# Shaping a nanobody against a 23S rRNA methyltransferase

A tyrosine on a helix is the landmark of this site on the 23S rRNA methyltransferase from Bdellovibrionales. Around it lie hydrophobic and polar residues from helices and loops.

Target sequence: MIEISSKTNDHFRRWSDLSSARGIKKHSEFILMGEKLIEEFLENPNFRIKGEIVHEDLKSVTMTAPKLKGQRIPVFKLPKALFNEIDVVGTHYNLLVLEPKEIAPLTTAKAEGLEVISPLGDPSNLGALARSSLAFGASKMILTEESCSPYHPKAIKASAGALLKLPLFKIGKFADFVSNNDQIYALDMKGESVANFKWPKNVRIALGEEGPGFSGIKNLQRLSVATQSVESLNATVAGSIALYSYSCQHR

Starting nanobody (VHH): EVQLVESGGGLVKPGGSLRLSCAASGFTFRPIAMAWFRQAPGKEREFVSAIFLNGFTMYADSVKGRFTISRDNAKNSLYLQMNSLRAEDTAVYYCAAITLTPTGRFQFYWGQGTLVTVSS

Modelled complex:
């Protein structure tokens, strides 16, 4: 067990940087937070574990995990004050430092099943969309330059772990991708009603942030979830309704 | 003739619990989803939680882990169990049902709301 007592320690500084996409990319690390997510992870570890972080009241869970038998995983002990700075989700449970997987560029010209493009900068929205996408049968999620890191601790938590299961691919800027590709639909305030829409079996749909949405992007086929009672739906609710509509047509 | 009637609101201390109920009737087609929304004074109505026909549930980040949505199809009832209540949960809570109309629109049906006040 390695004790860390100073904010100037290289490990602590690195871990403090893992609440941003830049930091996660720079250090090739992310932190899994949450008792249930960690228990599920330990039953089928599919990421390399670089370390475990505990405070004085916690005992290591990796040292006794059956699926990790024979592995030497560093366990770091922090004072509660420093631990709480790393625990940005506020779980007050052991933390696992994992190595992210490389997210491959999207190389397929045509959609294969339901493919969800998520130019979402907010971690909670990305996570919620990933959870809905997995639940309604998306074949993959496509991240853009605008997307937050899929390994952001809050995104993973909001996804209930779906971001660690769903196949992830990446493209550049969303607008550039739309300019060079056919058959991309986007959920927007205006457009053809999703309820009337006959979903192609193989389709790419983009779900954006509330507010500006996809304004200023040309050549985009737009779909809407129109209501009479609410000026606009939360983007994740509207997105889930659209994905559910697809799942009803292509069971 | 669609009717959604909420009950279970009231005054509760911070950290307390309430269980909201919504009795649903008059639907020609079963809704694709049922949901809770809330509206605090001076704010827009905001999403709280939803449950879809296939059992999938959604929660706003502000209530995740504290609130639980459920339904009883035999009773045509929707529920919201609210635990660890906070002052910012004070709002009128609305039951909603989401249907697809024959003309291809998503239609929201709303109850009249039930007031939840979280105060010491």
């Amino acid at each position: 067990m390695i004790e860390i007592s100073s904010k100037t320690n290289d490990h602590f500084r690195r871990w403090s940087d893992l609440s941003s996409a830049r930091g996660i990319k720079k250090h090739s690390e992310f932190i899994l937070m949450g008792e249930k997510l960690i228990e599920e992870f330990l039953e089928n570890p599919n990421f390399r574990i670089k370390g475990e972080i505990v405070h004085e009241d916690l005992k290591s869970v990796t040292m006794t995990a059956p699926k990790l038998k024979g592995q030497r995983i560093p366990v770091f002990k922090l004072p509660k004050a420093l631990f709480n700075e790393i625990d940005v989700v506020g779980t007050h449970y052991n933390l696992l430092v994992l190595e992210p997987k490389e997210i491959a560029p999207l190389t397929t010209a045509k959609a294969e099943g339901l493919e969800v493009i998520s130019p979402l900068g907010d971690p909670s929205n990305l996570g919620a969309l990933a959870r809905s996408s997995l639940a309604f049968g998306a074949s993959k999620m496509i991240l853009t330059e605008e997307s937050c890191s899929p390994y952001h601790p809050k995104a993973i938590k909001a996804s209930a772990g779906a971001l660690l299961k769903l196949p992830l691919f990446k493209i550049g800027k969303f607008a550039d991708f739309v300019s060079n590709n056919d058959q991309i639909y986007a959920l927007d305030m205006k457009g053809e009603s999703v309820a009337n829409f006959k979903w192609p079996k193989n389709v790419r749909i983009a779900l954006g942030e509330e507010g500006p949405g996809f304004s200023g992007i040309k050549n985009l086929q737009r779909l809407s979830v129109a209501t009479q009672s609410v000026e606009s739906l939360n983007a994740t609710v509207a997105g889930s309704i659209a994905l559910y509509s697809y799942s009803c047509q292509h069971r | 003739e669609v009717q959604l009637v909420e009950s279970g609101g009231g005054l509760v201390k911070p950290g307390g619990s309430l269980r909201l109920s919504c009795a649903a009737s008059g639907f020609t087609f079963r809704p694709i989803a049922m949901a809770w929304f809330r509206q605090a004074p001076g704010k827009e109505r905001e999403f709280v939680s939803a449950i879809f026909l296939n059992g999938f549930t959604m929660y706003a980040d502000s209530v995740k882990g504290r609130f639980t949505i459920s339904r009883d199809n035999a009773k045509n009832s929707l529920y919201l169990q609210m635990n660890s209540l906070r002052a910012e949960d004070t709002a009128v809570y609305y039951c909603a049902a989401i249907t697809l109309t024959p003309t291809g629109r998503f239609q929201f049906y709303w109850g009249q709301g039930t007031l939840v006040t979280v105060s010491s």

The structures here are computed, so every effect on binding is a prediction and none is a measurement. Numbering is sequential along each chain: residues named up to 120 are the binder's, and higher ones are the target's. Each variant is made from and compared with the parent sequence, the best design so far, and only improvements carry forward.

## The aromatic residues of CDR3 and CDR2

Is F106W/F108S favorable or unfavorable for binding? Unfavorable, by prediction. In the parent, F106 nestles among target V194, A195, V225 and I241, while F108 rests on T227 and L233. The variant has no reliable pose. Tryptophan may crowd the first site, or serine may leave the second uncovered.

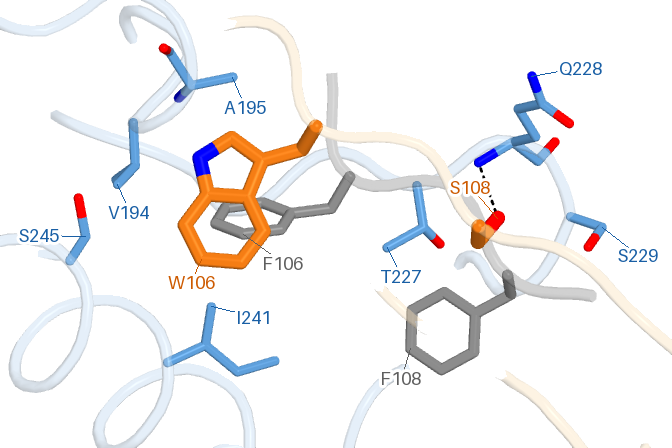
F106W/F108S near target V194, A195, T227 and I241, with old side chains gray, new ones orange and target residues blue. Each close-up shows one of several predicted models, with close polar atoms joined by dashes; only those that persist from model to model count as bonds in the text.

Does F52Y/G104K make the nanobody bind better? No, it is predicted to bind far worse. F52 lies against target F136, S240, I241 and Y244, and the G104 backbone hydrogen-bonds to S193. The variant cannot be placed with confidence, but burying a hydroxyl or losing glycine's flexibility could each be costly.

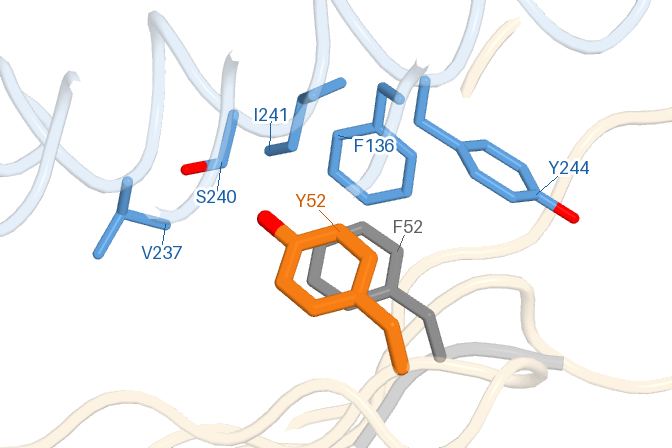
F52Y among target F136, S240, I241 and Y244.

Would the F56W variant be a stronger or a weaker candidate? Weaker, the prediction suggests. F56 in CDR2 covers a helical stretch of the target at R131, S132, A135 and F136. Where tryptophan would sit is uncertain, though its double ring may be too large for this surface.

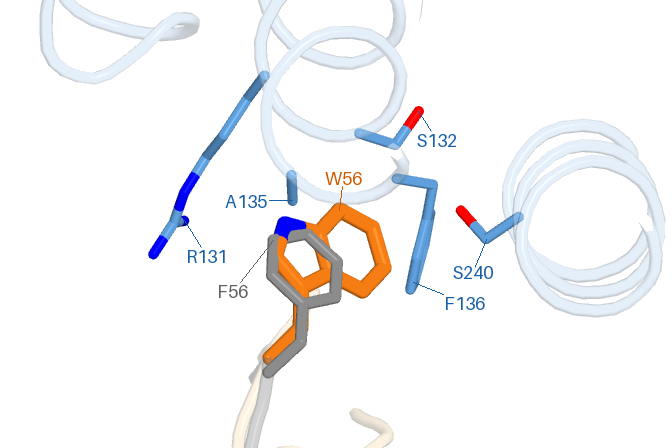
F56W beside target R131, S132, A135 and F136.

## Along the helix bearing target I241 and Y244

If the binder carried I32T/I98T, would binding get stronger? No, it is expected to weaken. I32 in CDR1 leans on target Y244, and I98 in CDR3 grazes I241. No dependable pose emerges. Threonine keeps isoleucine's branching but is shorter and polar, so it probably covers these residues less well.

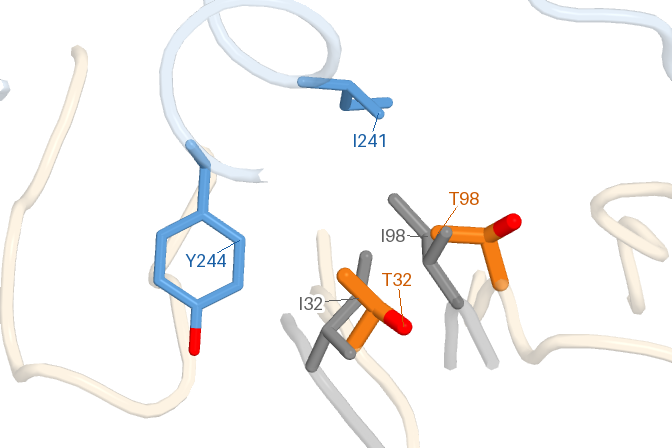
I32T/I98T with target I241 and Y244.

Does M58F/Q107L strengthen binding? No, predicted binding gets much weaker. The flexible M58 of CDR2 fits against target T236, V237 and S240, and Q107 of CDR3 hydrogen-bonds to Q228. A rigid ring may fit poorly, and leucine's side chain cannot form hydrogen bonds, but the uncertain pose leaves the cause open.

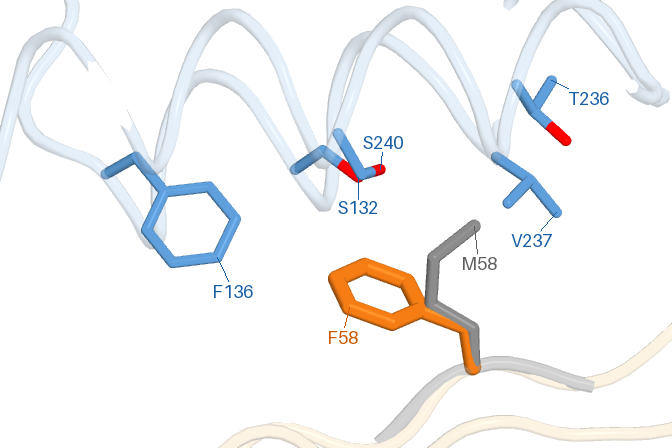
M58F near target T236, V237 and S240, with the variant laid onto the parent's pose.

Is F52P/F106H favorable or unfavorable? The prediction is strongly unfavorable, with no trustworthy pose. Both phenylalanines meet target I241 in the parent. Proline removes one ring and constrains the CDR2 backbone, while histidine brings polar nitrogens toward V194 and V225. Either could disrupt hydrophobic packing.

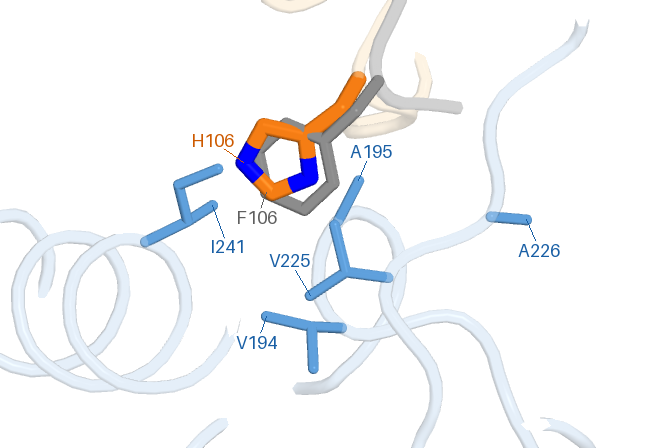
F106H near target V194, A195, V225 and I241, with the variant laid onto the parent's pose.

Does A33L/L100V make the nanobody bind better? Yes, predicted binding rises greatly. A33 in CDR1 makes no lasting contact, whereas L33 reaches target I241. In CDR3, the shorter V100 only brushes A195, where L100 sits snugly, and binder N54 now settles against Y244. Filling space beside I241 is a plausible explanation, although neither mutation is tested alone. Both enter the parent sequence.

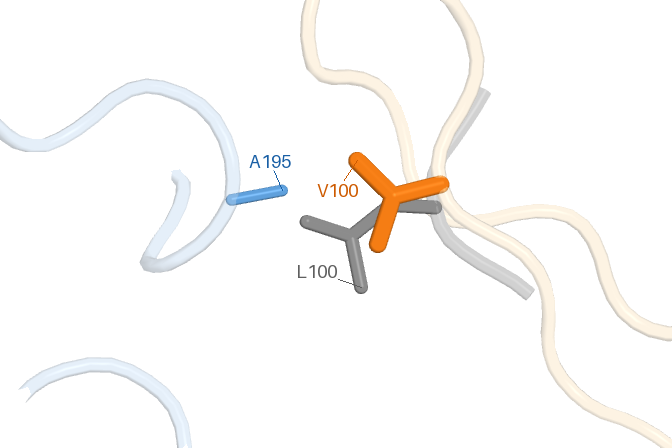
L100V beside target A195.

Would F52H/F56L be a stronger or a weaker candidate? Much weaker, according to the prediction. The parent's CDR2 rings share target F136 and together span the surface from R131 to Y244. The variant's placement is unresolved, but a polar histidine and a smaller leucine probably cover this patch poorly.

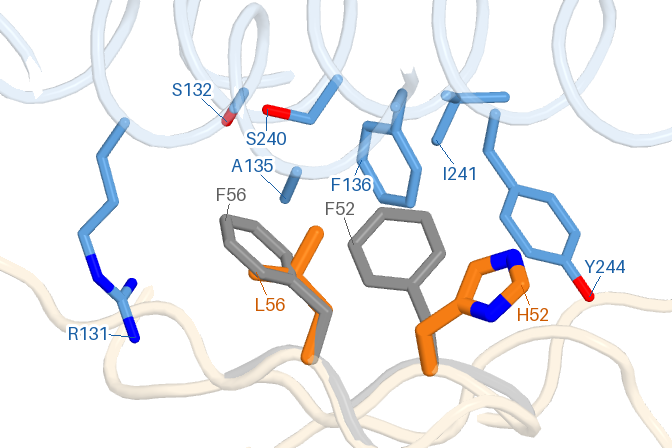
F52H/F56L near target R131, F136, I241 and Y244, with the variant laid onto the parent's pose.

## CDR3 and the target's loops

If the binder carried F106I, would binding get stronger? No, it is predicted to weaken sharply. Isoleucine still meets target V194, A195 and I241 but misses V225, and binder N54 loses its contact with Y244. Hydrophobicity alone seems insufficient here: the reach and flat shape of phenylalanine probably matter.

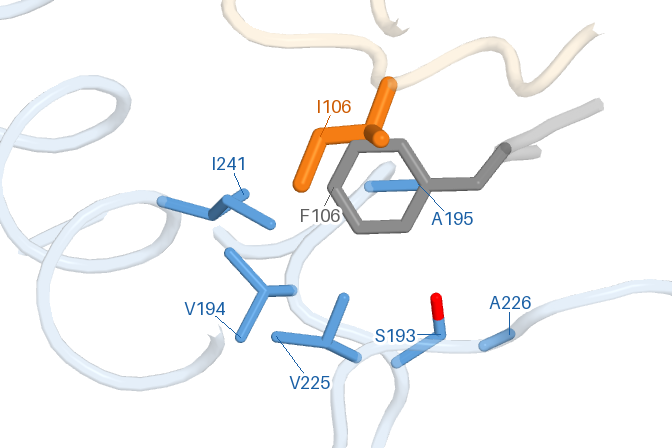
F106I among target V194, A195, V225 and I241.

Does T57L/G104I strengthen binding? No, computed binding gets weaker. L57 in CDR2 keeps the backbone hydrogen bond that T57 makes to target R131. In this parent, G104 bonds backbone to backbone with N196, whereas I104 makes no steady contact. A branched side chain may prevent the loop shape that glycine allows, though T57L could also contribute.

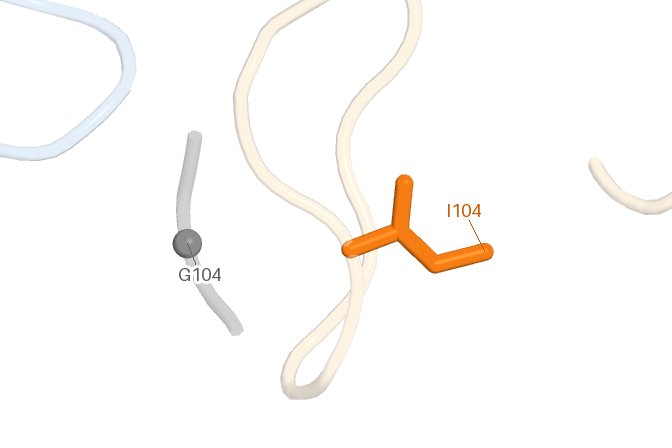
G104I with the parent laid onto the new pose and no target residue close enough to draw.

Is I98L/T103S favorable or unfavorable for binding? It is predicted to be favorable. L98 presses against target I241, which I98 only skims, and S103 keeps a light touch on N196 while adding one on Q228. Elsewhere in CDR3, V100 settles on A195 and R105 on Q228, and the G104 backbone bonds to N196 in a different way. Leucine branches farther from the backbone, which may help it reach I241, but the credit belongs to the pair. Both carry forward.

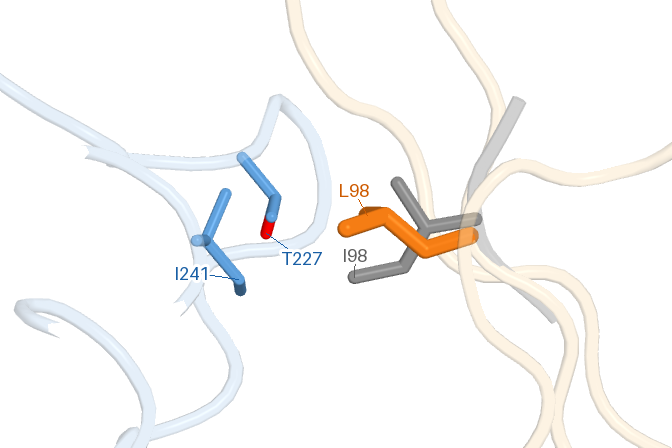
I98L with target T227 and I241.

Does Q107T make the nanobody bind better? No, it is expected to bind worse. Q107 now lightly touches target T227 and Q228, while the shorter threonine grazes only Q228. The G104 bond to N196 and the R105 contact with Q228 also disappear. Glutamine's length may suit this edge, though such light contacts make the reason uncertain.

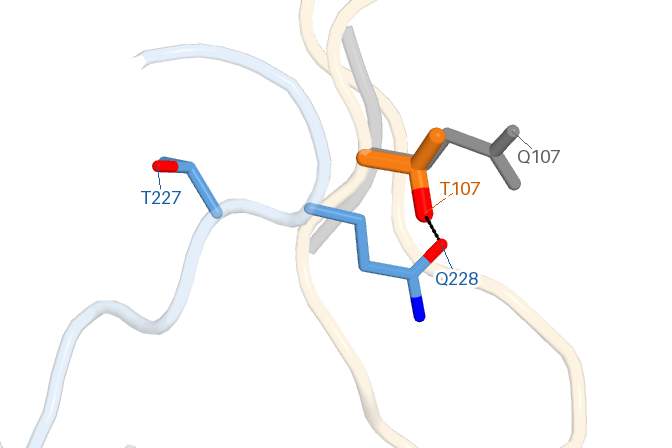
Q107T beside target T227 and Q228.

## CDR2 and CDR3, at the rim and the center

Would L53F be a stronger or a weaker candidate? Stronger, the prediction suggests. Leucine and phenylalanine at this CDR2 position both just brush target Y244, and the contacts do not explain the gain. This variant also loses the G104 bond to N196 and the R105 contact with Q228, so neither appears essential. L53F joins the parent sequence.

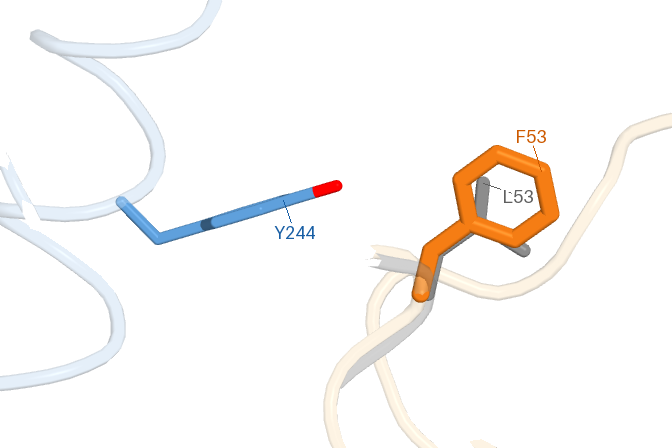
L53F beside target Y244.

If the binder carried F53L/F106M, would binding get stronger? No, modeled binding weakens. Position 53 stays in faint contact with target Y244, while M106 keeps V194, A195 and I241 but, like isoleucine, misses V225. Because F53L undoes the previous gain, methionine's own cost cannot be separated out.

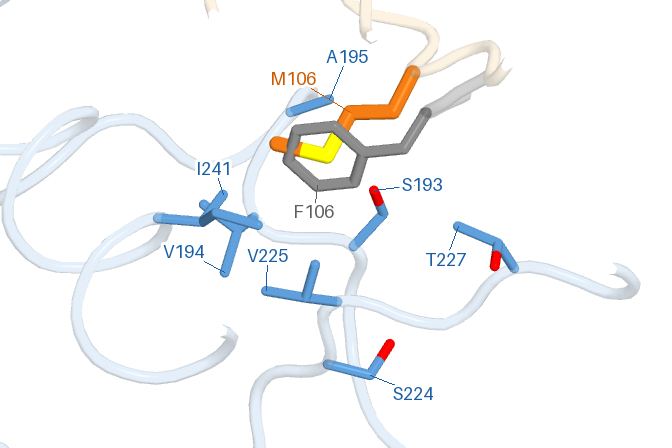
F106M among target V194, A195, V225 and I241.

Does R105Q/F108L strengthen binding? No, predicted binding stays about the same. Q105 gives up arginine's slight contacts with target A195 and Q228. L108 retains T227 but loses V230 and L233, which F108 reaches in this parent. This edge of CDR3 seems tolerant, and the parent sequence stays unchanged.

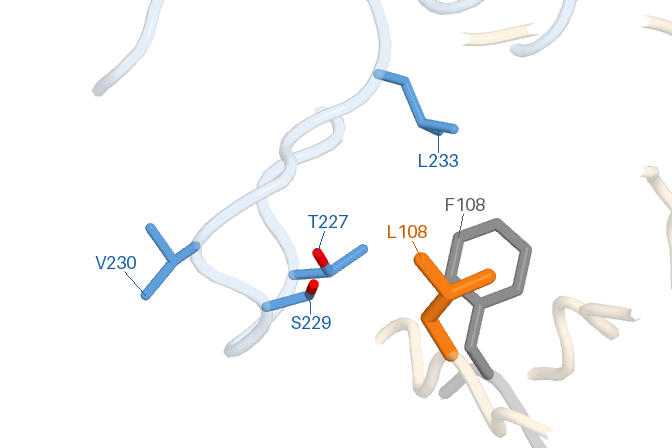
F108L near target T227, V230 and L233.

Is N54G/S103N favorable or unfavorable? Neither, as the prediction looks neutral. Glycine removes the contact between N54 and target Y244, while N103 skims N196 as serine does. These side chains may contribute little, or their effects may cancel. Neither mutation is kept.

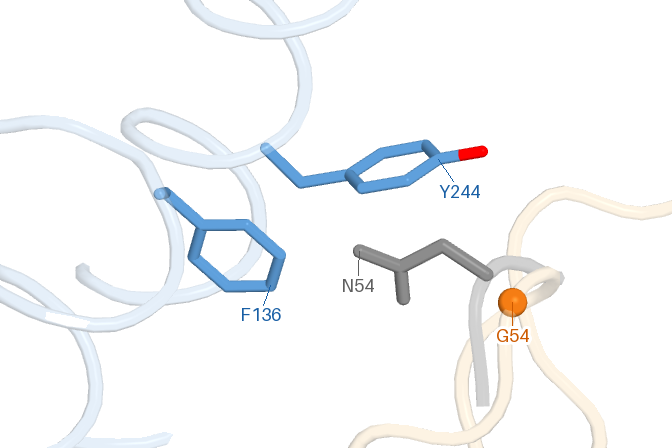
N54G near target F136 and Y244.

Does M58G/F106M make the nanobody bind better? No, it is predicted to bind far worse. G58 loses target T236 and S240 and scarcely reaches V237, while M106 trades V225 for S245. The pose shifts: binder F47 gains L233 and N234 and A50 meets V237, but F52 and N54 leave Y244 and F56 leaves R131. The nanobody may be tilting into the space vacated by M58, though both mutations could contribute.

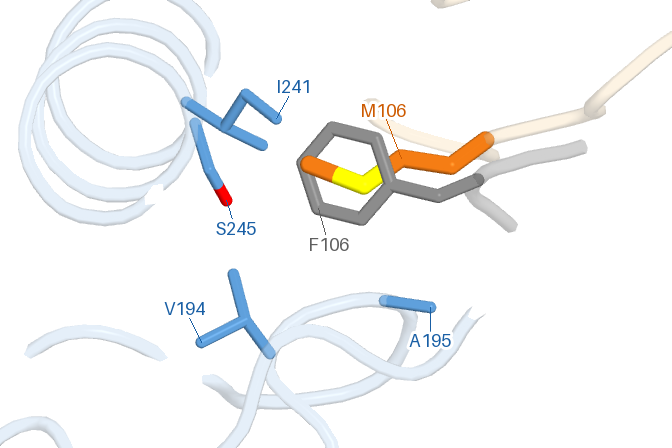
F106M near target V194, A195, I241 and S245, with the parent laid onto the new pose.

## The whole interface

The best design overall carries A33L/L53F/I98L/L100V/T103S. Its modeled interface is confident, and it is predicted to bind far better than the starting nanobody.

Final sequence: EVQLVESGGGLVKPGGSLRLSCAASGFTFRPILMAWFRQAPGKEREFVSAIFFNGFTMYADSVKGRFTISRDNAKNSLYLQMNSLRAEDTAVYYCAALTVTPSGRFQFYWGQGTLVTVSS

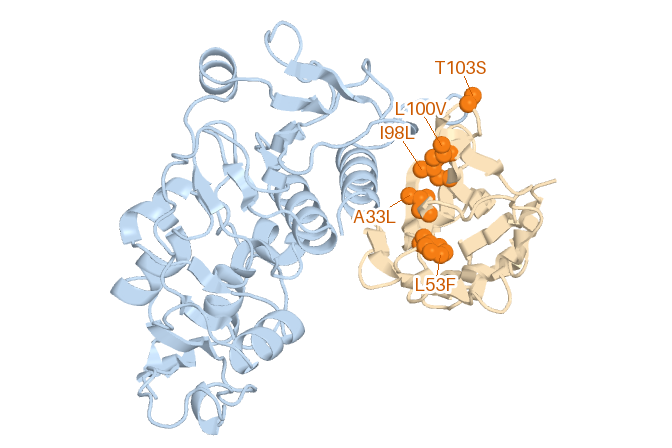
The final complex, with the target pale blue, the binder pale orange and side chains that differ from the start as orange spheres.

The predictions favor close hydrophobic cover of target I241, supplied by binder L33, F52, L98 and F106. Phenylalanine is preferred at 106, where it also reaches V225, and at 56, where it lies over the helix bearing F136. Single mutations support both choices, as well as F53 and Q107 at the rim. Paired mutations suggest, less directly, keeping phenylalanine at 52, a flexible methionine at 58, isoleucine at 32 against Y244, and glycine at 104.

The T57 backbone bond to R131, along with packing by F47, V100, F108 and W110, completes the interface. Positions 54, 103, 105 and 108 appear to allow some variation. The predictions argue against polar groups in the hydrophobic center, rings larger than phenylalanine at 56 and perhaps 106, and smaller side chains that leave the target's helices uncovered.